The target is a ParE-like toxin domain protein from a bacterial type II toxin-antitoxin system, with the sequence: MSYKDSYHPRVKSDLKKIDIGAAREIHDIHVEIILKNPYVPEELYGDLKGVRSYHFKKNKVDYRIAYSINDNEKVIYFLMIGKRENFYEILRRRLT

The binder is a nanobody, with the starting sequence: EVQLVESGGGLVQAGGSLRLSCVASGIPFGWFPQAWYRQPPGNERDWVATISSSSTDYADSVKGRFTVSRDNAKNTLYLQMNSLEPEDTATYYCWDDFSEIWGQGTLVTVSS

Predicted starting complex, target first:
């Protein structure tokens, strides 16, 4: 049985800051890849333990998709989507 | 640019049916909730129905008569309206939660 997606409230604003073509690609391709294989992207360390980060490039821009896995409920909780620059610093602030 | 275009409104007799469509362009369709609202003449805009990835929900006044659906491949939101009553007369608007925009509206007139 596949995982369902769910989203942190601030992900909508994350997606509004991203080029519309990239946001569409995230929706159509990258979210689906994550839902099918959520353990493939590596788990982060330290104060971000339990969070995984998926990486992709589009038009020479590096993107990150941070999420956590609720395996009991079969839900992937998407925490943040954005460009590489300061991504994990911003993510930490979002989670505190 | 992001656009929502409603269609399918018109004049219909009470007891009749209409199907409204809202075509979206320039947005990730199906990701966030979308809704139908209506504005009766001289009144405020009222919520009618919402569709999300996991559920549909309806105002009490339309339950059992209206069905909201969407086709993400066609970027289209639908409202099937059955057993129409004169009180359903309004301009119907679609709403997209992601872009936070309204369509232009489509007028539905239900005559007795």
């Amino acid at each position: 049985m596949s995982y369902k997606d769910s989203y942190h409230p601030r992900v909508k604003s994350d997606l509004k800051k991203i080029d519309i073509g990239a946001a569409r690609e995230i929706h159509d391709i990258h979210v689906e890849i994550i839902l099918k294989n959520p353990y493939v992207p590596e788990e982060l360390y330290g104060d971000l333990k339990g969070v995984r980060s998926y990486h992709f490039k589009k038009n020479k821009v590096d993107y990150r998709i941070a999420y956590s896995i609720n395996d009991n409920e079969k839900v992937i909780y998407f925490l943040m989507i954005g460009k590489r620059e300061n991504f994990y610093e911003i993510l930490r602030r979002r989670l505190t | 640019e992001v656009q929502l275009v409603e269609s399918g409104g018109g004049l219909v007799q009470a007891g009749g049916s209409l199907r409204l469509s809202c075509v979206a362009s320039g947005i990730p369709f199906g990701w966030f909730p979308q809704a139908w609202y209506r504005q009766p003449p001289g009144n405020e805009r009222d919520w009618v129905a919402t569709i999300s990835s996991s559920s549909t929900d309806y105002a009490d006044s339309v339950k059992g008569r209206f069905t909201v659906s969407r086709d993400n491949a066609k970027n289209t939101l639908y409202l099937q309206m059955n057993s129409l009553e004169p009180e359903d007369t309004a301009t119907y608007y679609c709403w997209d939660d992601f872009s936070e925009i309204w369509g232009q509206g489509t007028l539905v007139t239900v005559s007795s």

The site is largely helical. It includes the target's Val11, Lys12, Leu15 and Lys16, then Ile20, Ala23, Arg24, Ile26, His27, Asp28 and Val31, bordered by the strand residues Lys4, Asp5 and Tyr7 and the loop residue His8. Both chains are numbered sequentially, without an antibody numbering scheme. All structures and outcomes here come from prediction rather than measurement, and real binding may differ.

The starting nanobody engages this surface through two loops. In CDR1, Trp31 lies against the target's Tyr7, Leu15, Ile26 and His27 and hydrogen bonds to Tyr7. Its neighbor Phe32 rests on target Lys12 and Leu15, Pro28 meets target Ile20, and the backbone of Ile27 hydrogen bonds to target Arg24. In CDR3, Phe98 covers the target's Lys12, Leu15 and Lys16, Asp97 forms a salt bridge with Lys12, and Glu100 pairs with both lysines. Each design is built on and compared with the best so far, called the incumbent, which at first is this starting sequence.

The first design carries F32Y/F98Q, and predicted binding is weaker. Both original phenylalanines contact the target's Lys12 and Leu15, and Phe98 also reaches Lys16. Lysine is charged only at its tip, so its hydrocarbon stem can join leucine in a nonpolar surface. Adding a hydroxyl to one ring and exchanging the other for an amide plausibly suits that surface less well. The variant has no reliable docked structure, however, and the two effects cannot be separated.

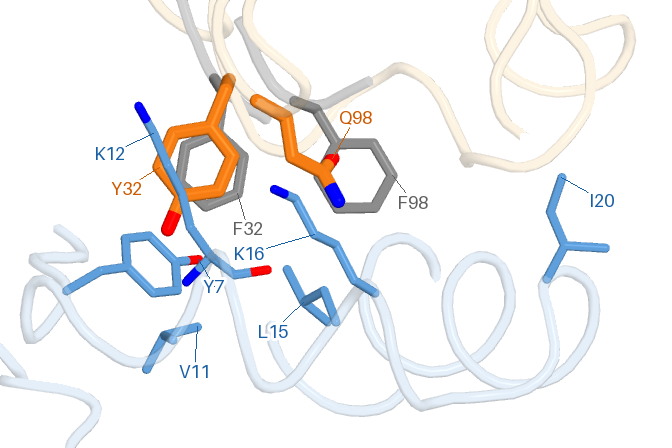
The F32Y/F98Q replacements near target Tyr7, Lys12, Leu15 and Lys16, with old side chains in gray, new ones in orange and target residues in blue. In every panel, a dashed line is a polar contact in that particular model; the discussion ignores those that don't recur across predictions.

With W31F/E100D, predicted affinity is essentially unchanged. Phe31 cannot make the tryptophan's hydrogen bond to target Tyr7, but it keeps the packing against Tyr7, Leu15, Ile26 and His27 and also reaches Val31. Asp100, one carbon shorter than glutamate, loses the salt bridges to target Lys12 and Lys16. Either these polar contacts contribute little, or a gain at one position offsets a loss at the other. The starting sequence remains the incumbent.

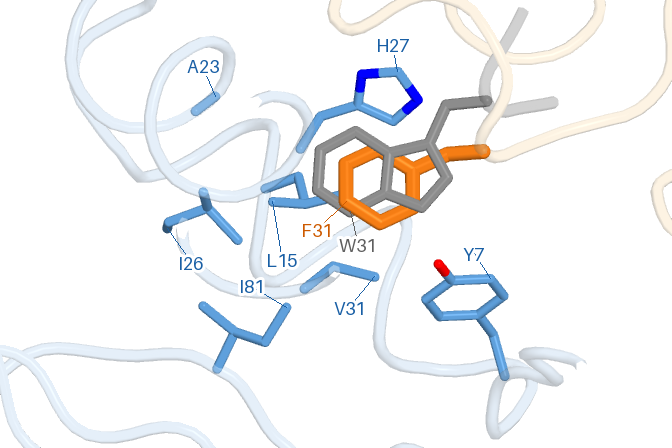
The W31F replacement among target Tyr7, Leu15, Ile26, His27 and Val31.

The combination F98Q/E100D ranks lower. It alters two CDR3 residues that face the target's Lys12 and Lys16, removing an aromatic ring and shortening an acid, and the model can no longer place the binder with confidence. Since E100D was tolerated in the previous pairing and F98Q has now appeared in two weaker designs, suspicion falls on the polar glutamine beside target Leu15, though it has not been tested alone.

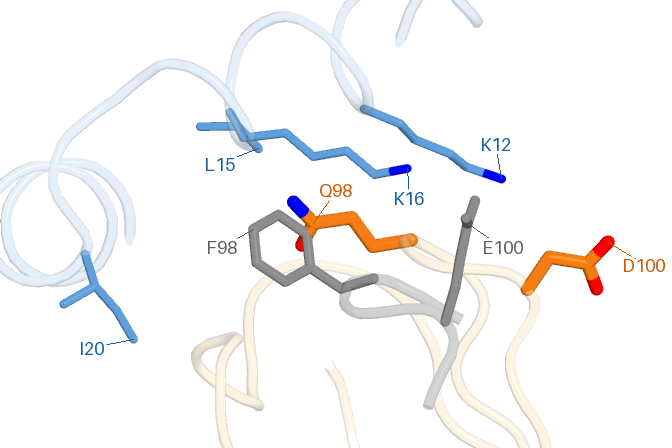
The F98Q/E100D replacements near target Lys12, Leu15, Lys16 and Ile20.

F32L on its own is expected to reduce affinity. The binder's Phe32 lay against target Lys12 and Leu15, and with leucine in its place no dependable binding mode emerges. Leucine is also hydrophobic, so this single replacement suggests that the position needs something more, probably the reach and flat face of the ring.

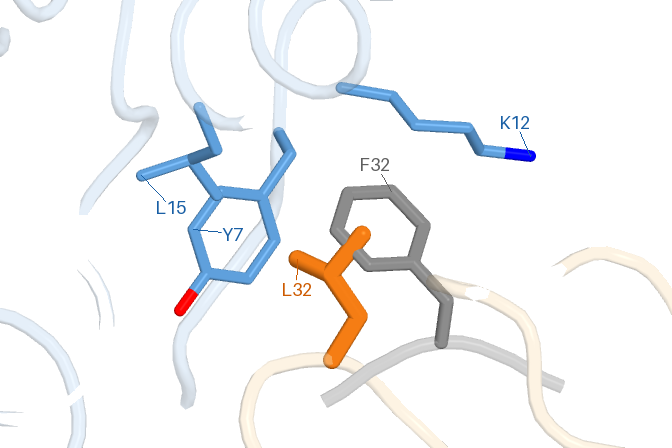
The F32L replacement beside target Tyr7, Lys12 and Leu15.

Under G30S/F32E, the modelled interface deteriorates. The binder's Gly30 only grazed target His27, and serine adds a side chain while restricting the backbone. Glutamate at 32 might in principle pair with target Lys12, but it also puts a charge where a ring covered Leu15. The docking is too uncertain to show either interaction. Loss of the ring would fit the earlier results, while the effect of Ser30 remains unknown.

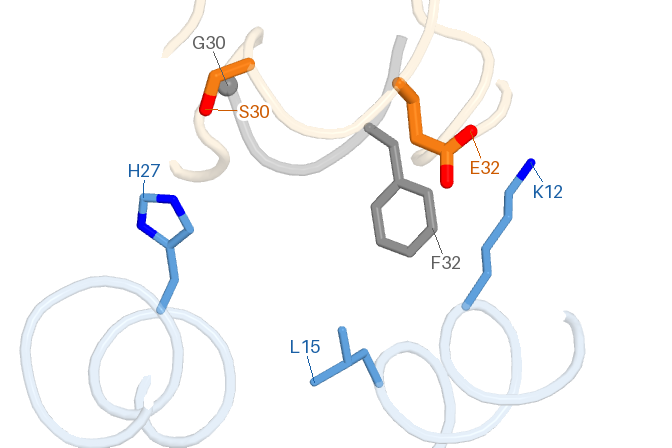
The G30S/F32E replacements near target Lys12, Leu15 and His27.

For F32I/E100Y, predicted affinity decreases. Isoleucine offers a branched aliphatic group in place of the ring on target Lys12 and Leu15, and tyrosine removes the charge that paired with target Lys12 and Lys16. Either could matter, and the variant yields no trustworthy complex with which to distinguish them. The incumbent is still the starting sequence.

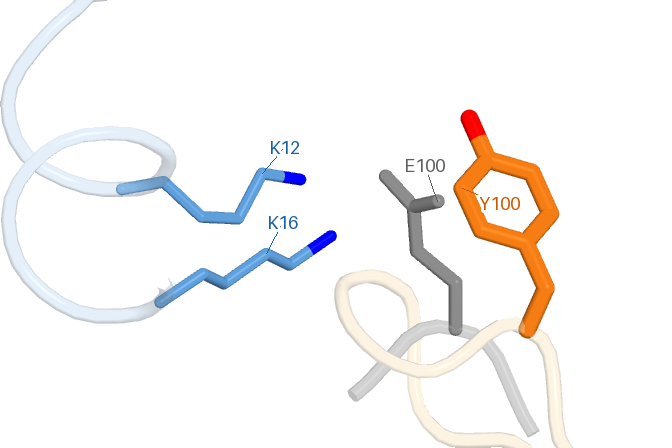
The E100Y replacement beside target Lys12 and Lys16, with the variant laid onto the earlier design's pose.

The next design carries W31F/F98L, and predicted binding is much stronger. Phe31 retains the contacts with target Tyr7, Leu15, Ile26 and His27, without the hydrogen bond. Leu98 rests on target Leu15, giving up the phenylalanine's packing on the two lysines and its backbone hydrogen bond to Lys16. Around them, CDR1 makes different contacts: Phe32 now reaches target Tyr7 and Val11, and the backbone of Gly30 hydrogen bonds to target His27, while Ile27 loses its bond to target Arg24.

A reasonable inference is that two smaller, still hydrophobic side chains let the loops seat more closely. W31F brought no net gain when paired with E100D, which hints at a role for Leu98 or for the combination, but neither replacement is isolated. Both are carried forward in the new incumbent.

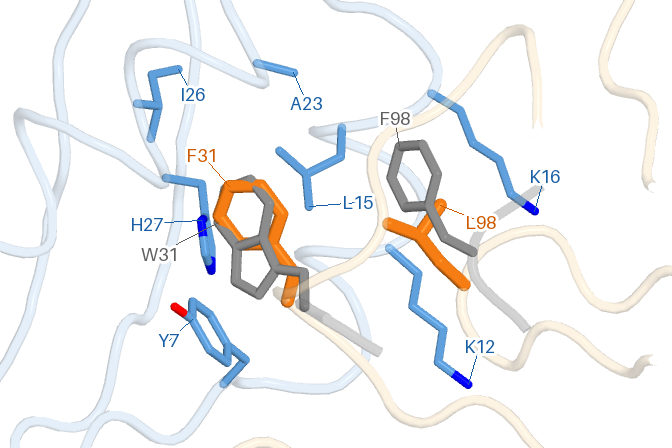
The W31F/F98L replacements against target Tyr7, Lys12, Leu15, Lys16, Ile26 and His27.

I27P/F31T ranks far lower. The binder's Ile27 by now only brushes target Ile20, but proline would constrain the loop's backbone. Threonine is small and polar, and could hardly span target Tyr7, Leu15, Ile26 and His27 as Phe31 does. With no convincing placement of the binder, loss of that packing is a likely explanation, although a distorted loop could contribute.

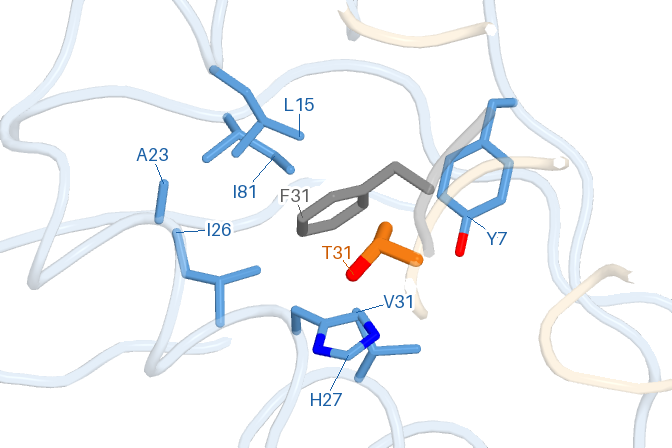
The F31T replacement among target Tyr7, Leu15, Ile26 and His27.

With P28V, the modelled interface improves. The incumbent's Pro28 contacts target Ile20 and Ala23, and valine keeps both while extending to Arg24. Its branched nonpolar side chain appears well suited to this patch of helix, and removing the proline ring may also give the backbone more freedom. As the only replacement, it can take the credit, and Val28 joins Phe31 and Leu98 in the incumbent.

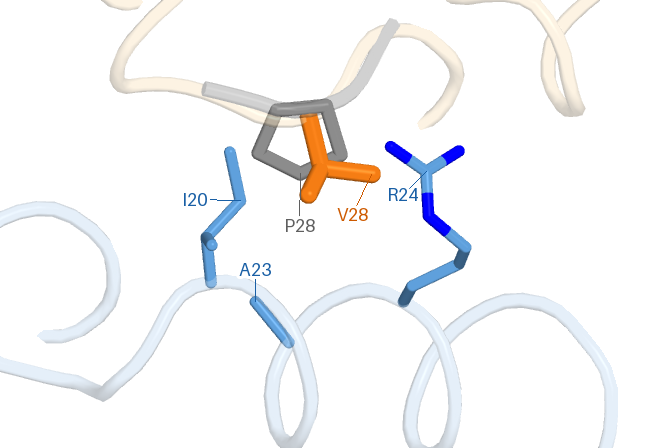
The P28V replacement beside target Ile20, Ala23 and Arg24.

The pair F31Y/D97S is expected to reduce affinity sharply, and its bound arrangement is uncertain. Tyrosine keeps the ring at 31 but introduces a hydroxyl near target Leu15 and Ile26, where it may lack room or a hydrogen-bonding partner. Serine removes the charge of Asp97, which held target Lys12 through a salt bridge alongside a backbone hydrogen bond. Each is a plausible cost, and this design cannot apportion them.

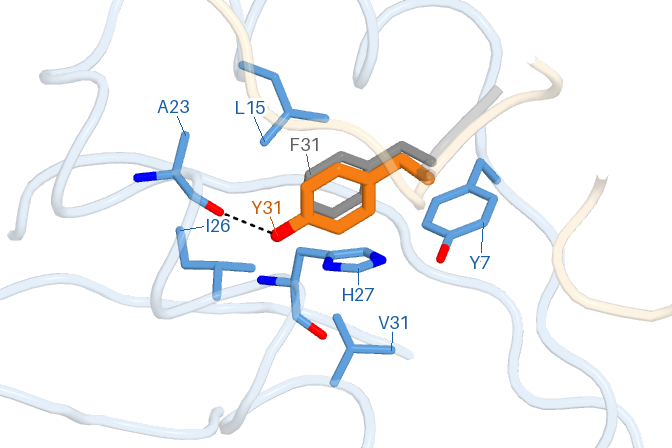
The F31Y replacement among target Tyr7, Leu15, Ile26 and His27.

Predicted binding is also much weaker for F31G/L98I. Glycine removes the whole side chain that lay among target Tyr7, Leu15, Ile26 and His27. Isoleucine has the same volume as Leu98, which in this incumbent contacts target Leu15 and Lys16, but it branches closer to the backbone. The vacancy at 31 is the more obvious liability, though the model offers no settled complex to confirm it.

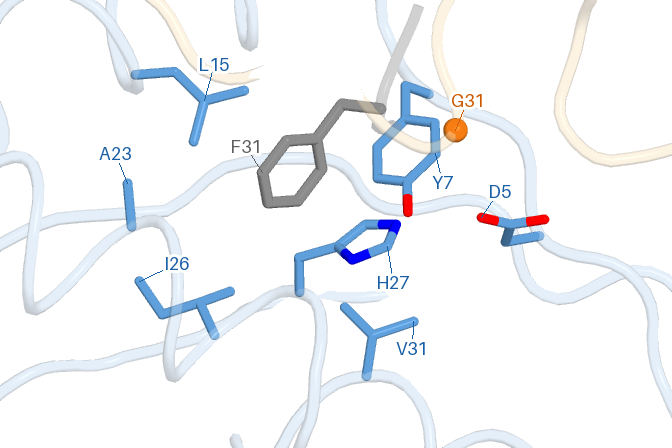
The F31G replacement near target Tyr7, Leu15, Ile26 and His27, with the variant laid onto the earlier design's pose.

With V28P/Q34M, predicted affinity decreases steeply, and the binder no longer docks reliably. Restoring proline gives up the valine that contacted target Ile20, Ala23 and Arg24. Yet the earlier W31F/F98L design had Pro28 and docked well, and it differs from this one only at position 34. That implicates Met34, even though the binder's Gln34 has no consistent contact with the target. The contacts do not explain the effect; the glutamine may help support the binding loops.

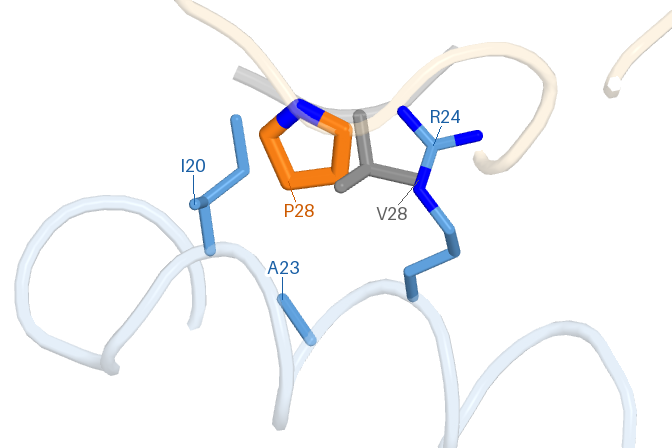
The V28P replacement beside target Ile20, Ala23 and Arg24.

S54T, in CDR2, ranks about level with the incumbent. Ser54 has no persistent contact with the target, and threonine, with its extra methyl group, only skims target Lys4. So marginal a contact seems to add little, and the replacement is not kept.

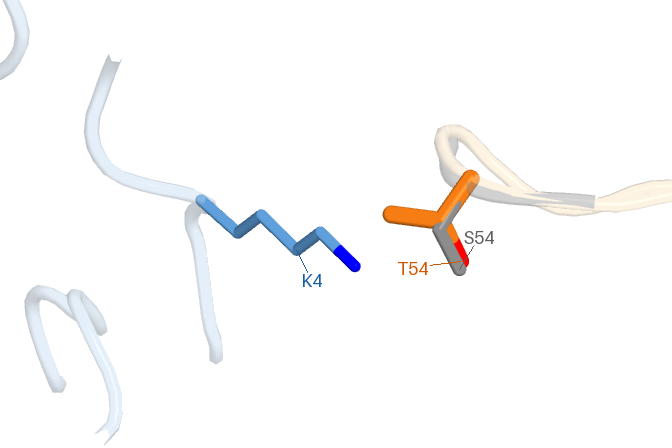
The S54T replacement near target Lys4.

For F31W/L98R, the modelled interface deteriorates markedly. Tryptophan regains the hydrogen bond to target Tyr7 and adds Ala23 and Ile81 to the residues that phenylalanine touched. Arg98 leaves target Leu15 and lies along Lys12 and Lys16, placing a positive charge beside like charges. Elsewhere, Val28 trades target Ile20 for His27, Gly30 loses its backbone bond to His27, and Phe32 loses target Val11. The bulkier ring may displace CDR1, and the arginine may be repelled. Whichever dominates, broader contact at one residue does not guarantee a better interface overall.

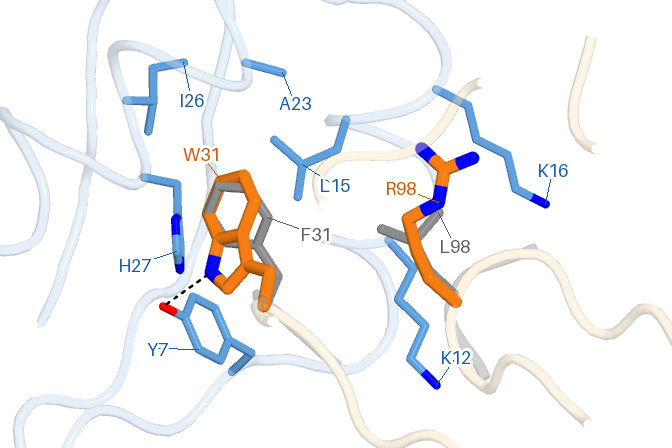
The F31W/L98R replacements against target Tyr7, Lys12, Leu15, Lys16, Ile26 and His27.

F32Q/L98V ranks far lower, with no well-defined complex. The incumbent's Phe32 spans target Tyr7, Val11, Lys12 and Leu15, a largely nonpolar surface for which glutamine is a poor chemical match. Valine at 98 is shorter than leucine and may fall short of target Leu15 and Lys16. Both replacements could thin the hydrophobic packing around Leu15.

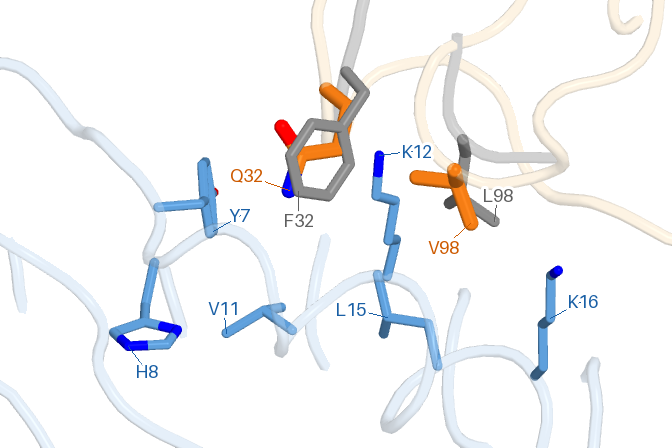
The F32Q/L98V replacements near target Tyr7, Val11, Lys12, Leu15 and Lys16.

F32L is tried again, now on the current incumbent, and predicted binding is much weaker. This time the structure can be read. Leucine keeps the contact with target Lys12 but loses Tyr7, Val11 and Leu15, and the bond from the binder's Gly30 to target His27 also disappears. A salt bridge gained between Glu100 and target Lys16 does not compensate. The single replacement supports the inference that the ring is needed to bridge this surface.

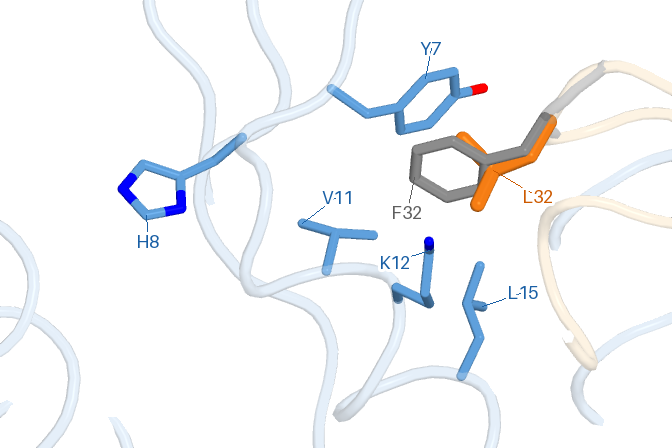
The F32L replacement beside target Tyr7, Val11, Lys12 and Leu15.

With F29L/S52T, predicted affinity increases. Neither position does much at the interface directly. Phe29 only grazed target His27, Leu29 lightly touches Arg24 and His27, and position 52 has no lasting contact as either serine or threonine. The binder's Val28 gains target His27, while Gly30 loses its bond to that residue and Phe32 loses target Leu15. These exchanges do not clearly explain the gain, which may reflect how the loops are supported. Both replacements pass into the incumbent, with their separate contributions unknown.

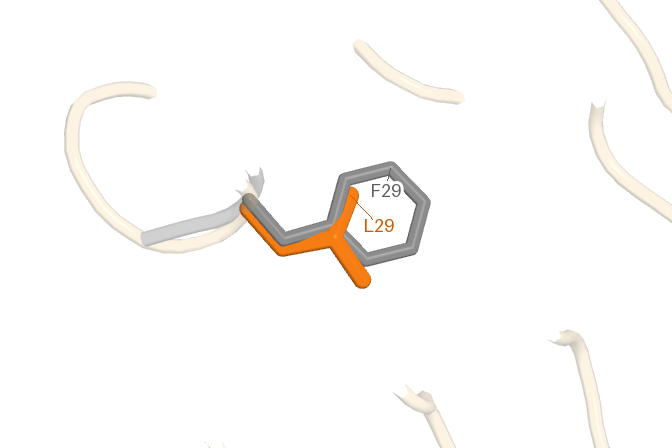
The F29L replacement, with no target residue close enough to be drawn.

S53K/S54T is expected to reduce affinity. In the present incumbent, Ser53 hydrogen bonds to target Asp5 and Ser54 rests against target Lys4. Lys53 forms salt bridges with target Asp5 and Glu32, but Thr54 loses Lys4, and in CDR1 Phe32 loses target Val11. Exposed salt bridges often yield little because their charges are already well solvated, and here they may come at the expense of fit. S54T was neutral earlier, but Ser54 then had no contact to lose, so the lysine cannot be blamed alone.

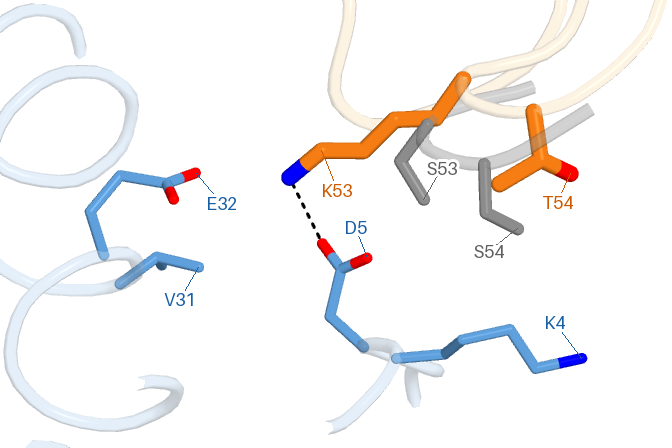
The S53K/S54T replacements near target Lys4, Asp5, Val31 and Glu32.

The design with P33E ranks lower. Neither proline nor glutamate makes a stable contact with the target, so the contacts give no explanation. The binder's Pro33 directly follows Phe31 and Phe32, and its rigid backbone may help position their rings. The incumbent is retained.

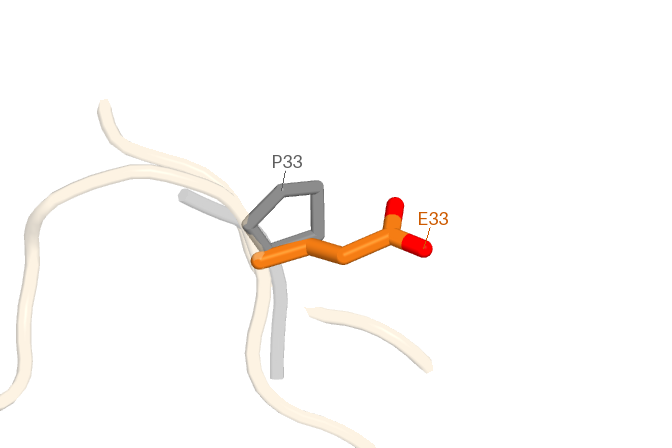
The P33E replacement, with no target residue close enough to be drawn.

The best design overall carries P28V/F29L/W31F/S52T/F98L. It ranks far higher than the starting nanobody and has a confidently predicted interface. Its sequence is: EVQLVESGGGLVQAGGSLRLSCVASGIVLGFFPQAWYRQPPGNERDWVATITSSSTDYADSVKGRFTVSRDNAKNTLYLQMNSLEPEDTATYYCWDDLSEIWGQGTLVTVSS

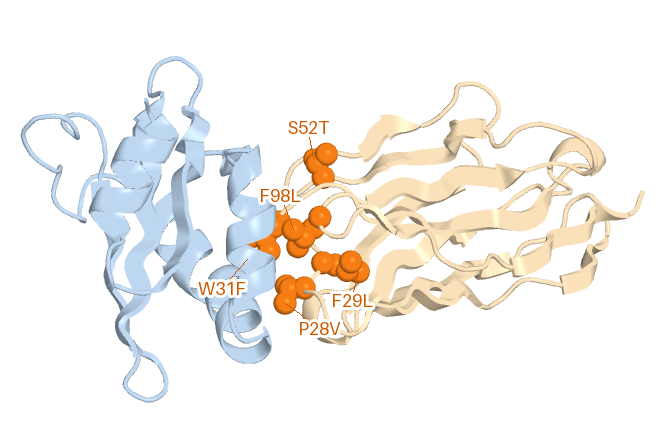
The final complex, with the target in pale blue, the binder in pale orange and the side chains that differ from the start as orange spheres.

The predictions favor a binder that covers this site with closely fitted hydrophobic side chains. At the center, Phe31 lies against the target's Tyr7, Leu15, Ile26 and His27, and Phe32 against Tyr7, Val11 and Lys12. Phenylalanine at 32 has the firmest support, since even leucine alone lowers predicted affinity in two backgrounds. Position 31 appears to need a nonpolar aromatic ring, with phenylalanine present in the best designs and tryptophan workable at the start. Beside them, the model prefers valine to proline at 28, against target Ile20, Ala23, Arg24 and His27, and favors designs with leucine at 98, against target Lys12 and Leu15.

Polar contacts line the edge. The binder's Asp97 and Glu100 pair with target Lys12, although shortening Glu100 was tolerated in one pairing. Ser53 hydrogen bonds to target Asp5, Ser54 meets target Lys4, and the framework residues Asn72 and Asn75 hydrogen bond to target Arg24. Leu29 and Thr52 are favored as a pair despite making little direct contact.

The predictions argue against giving up the ring at 32 and, from paired replacements only, against small or hydroxyl-bearing residues at 31 and polar, positively charged or beta-branched residues at 98. They also favor keeping Pro33 and Gln34, which seem to matter without engaging the target. An extra salt bridge or hydrogen bond is not expected to repay a loss of packing at the center of this site.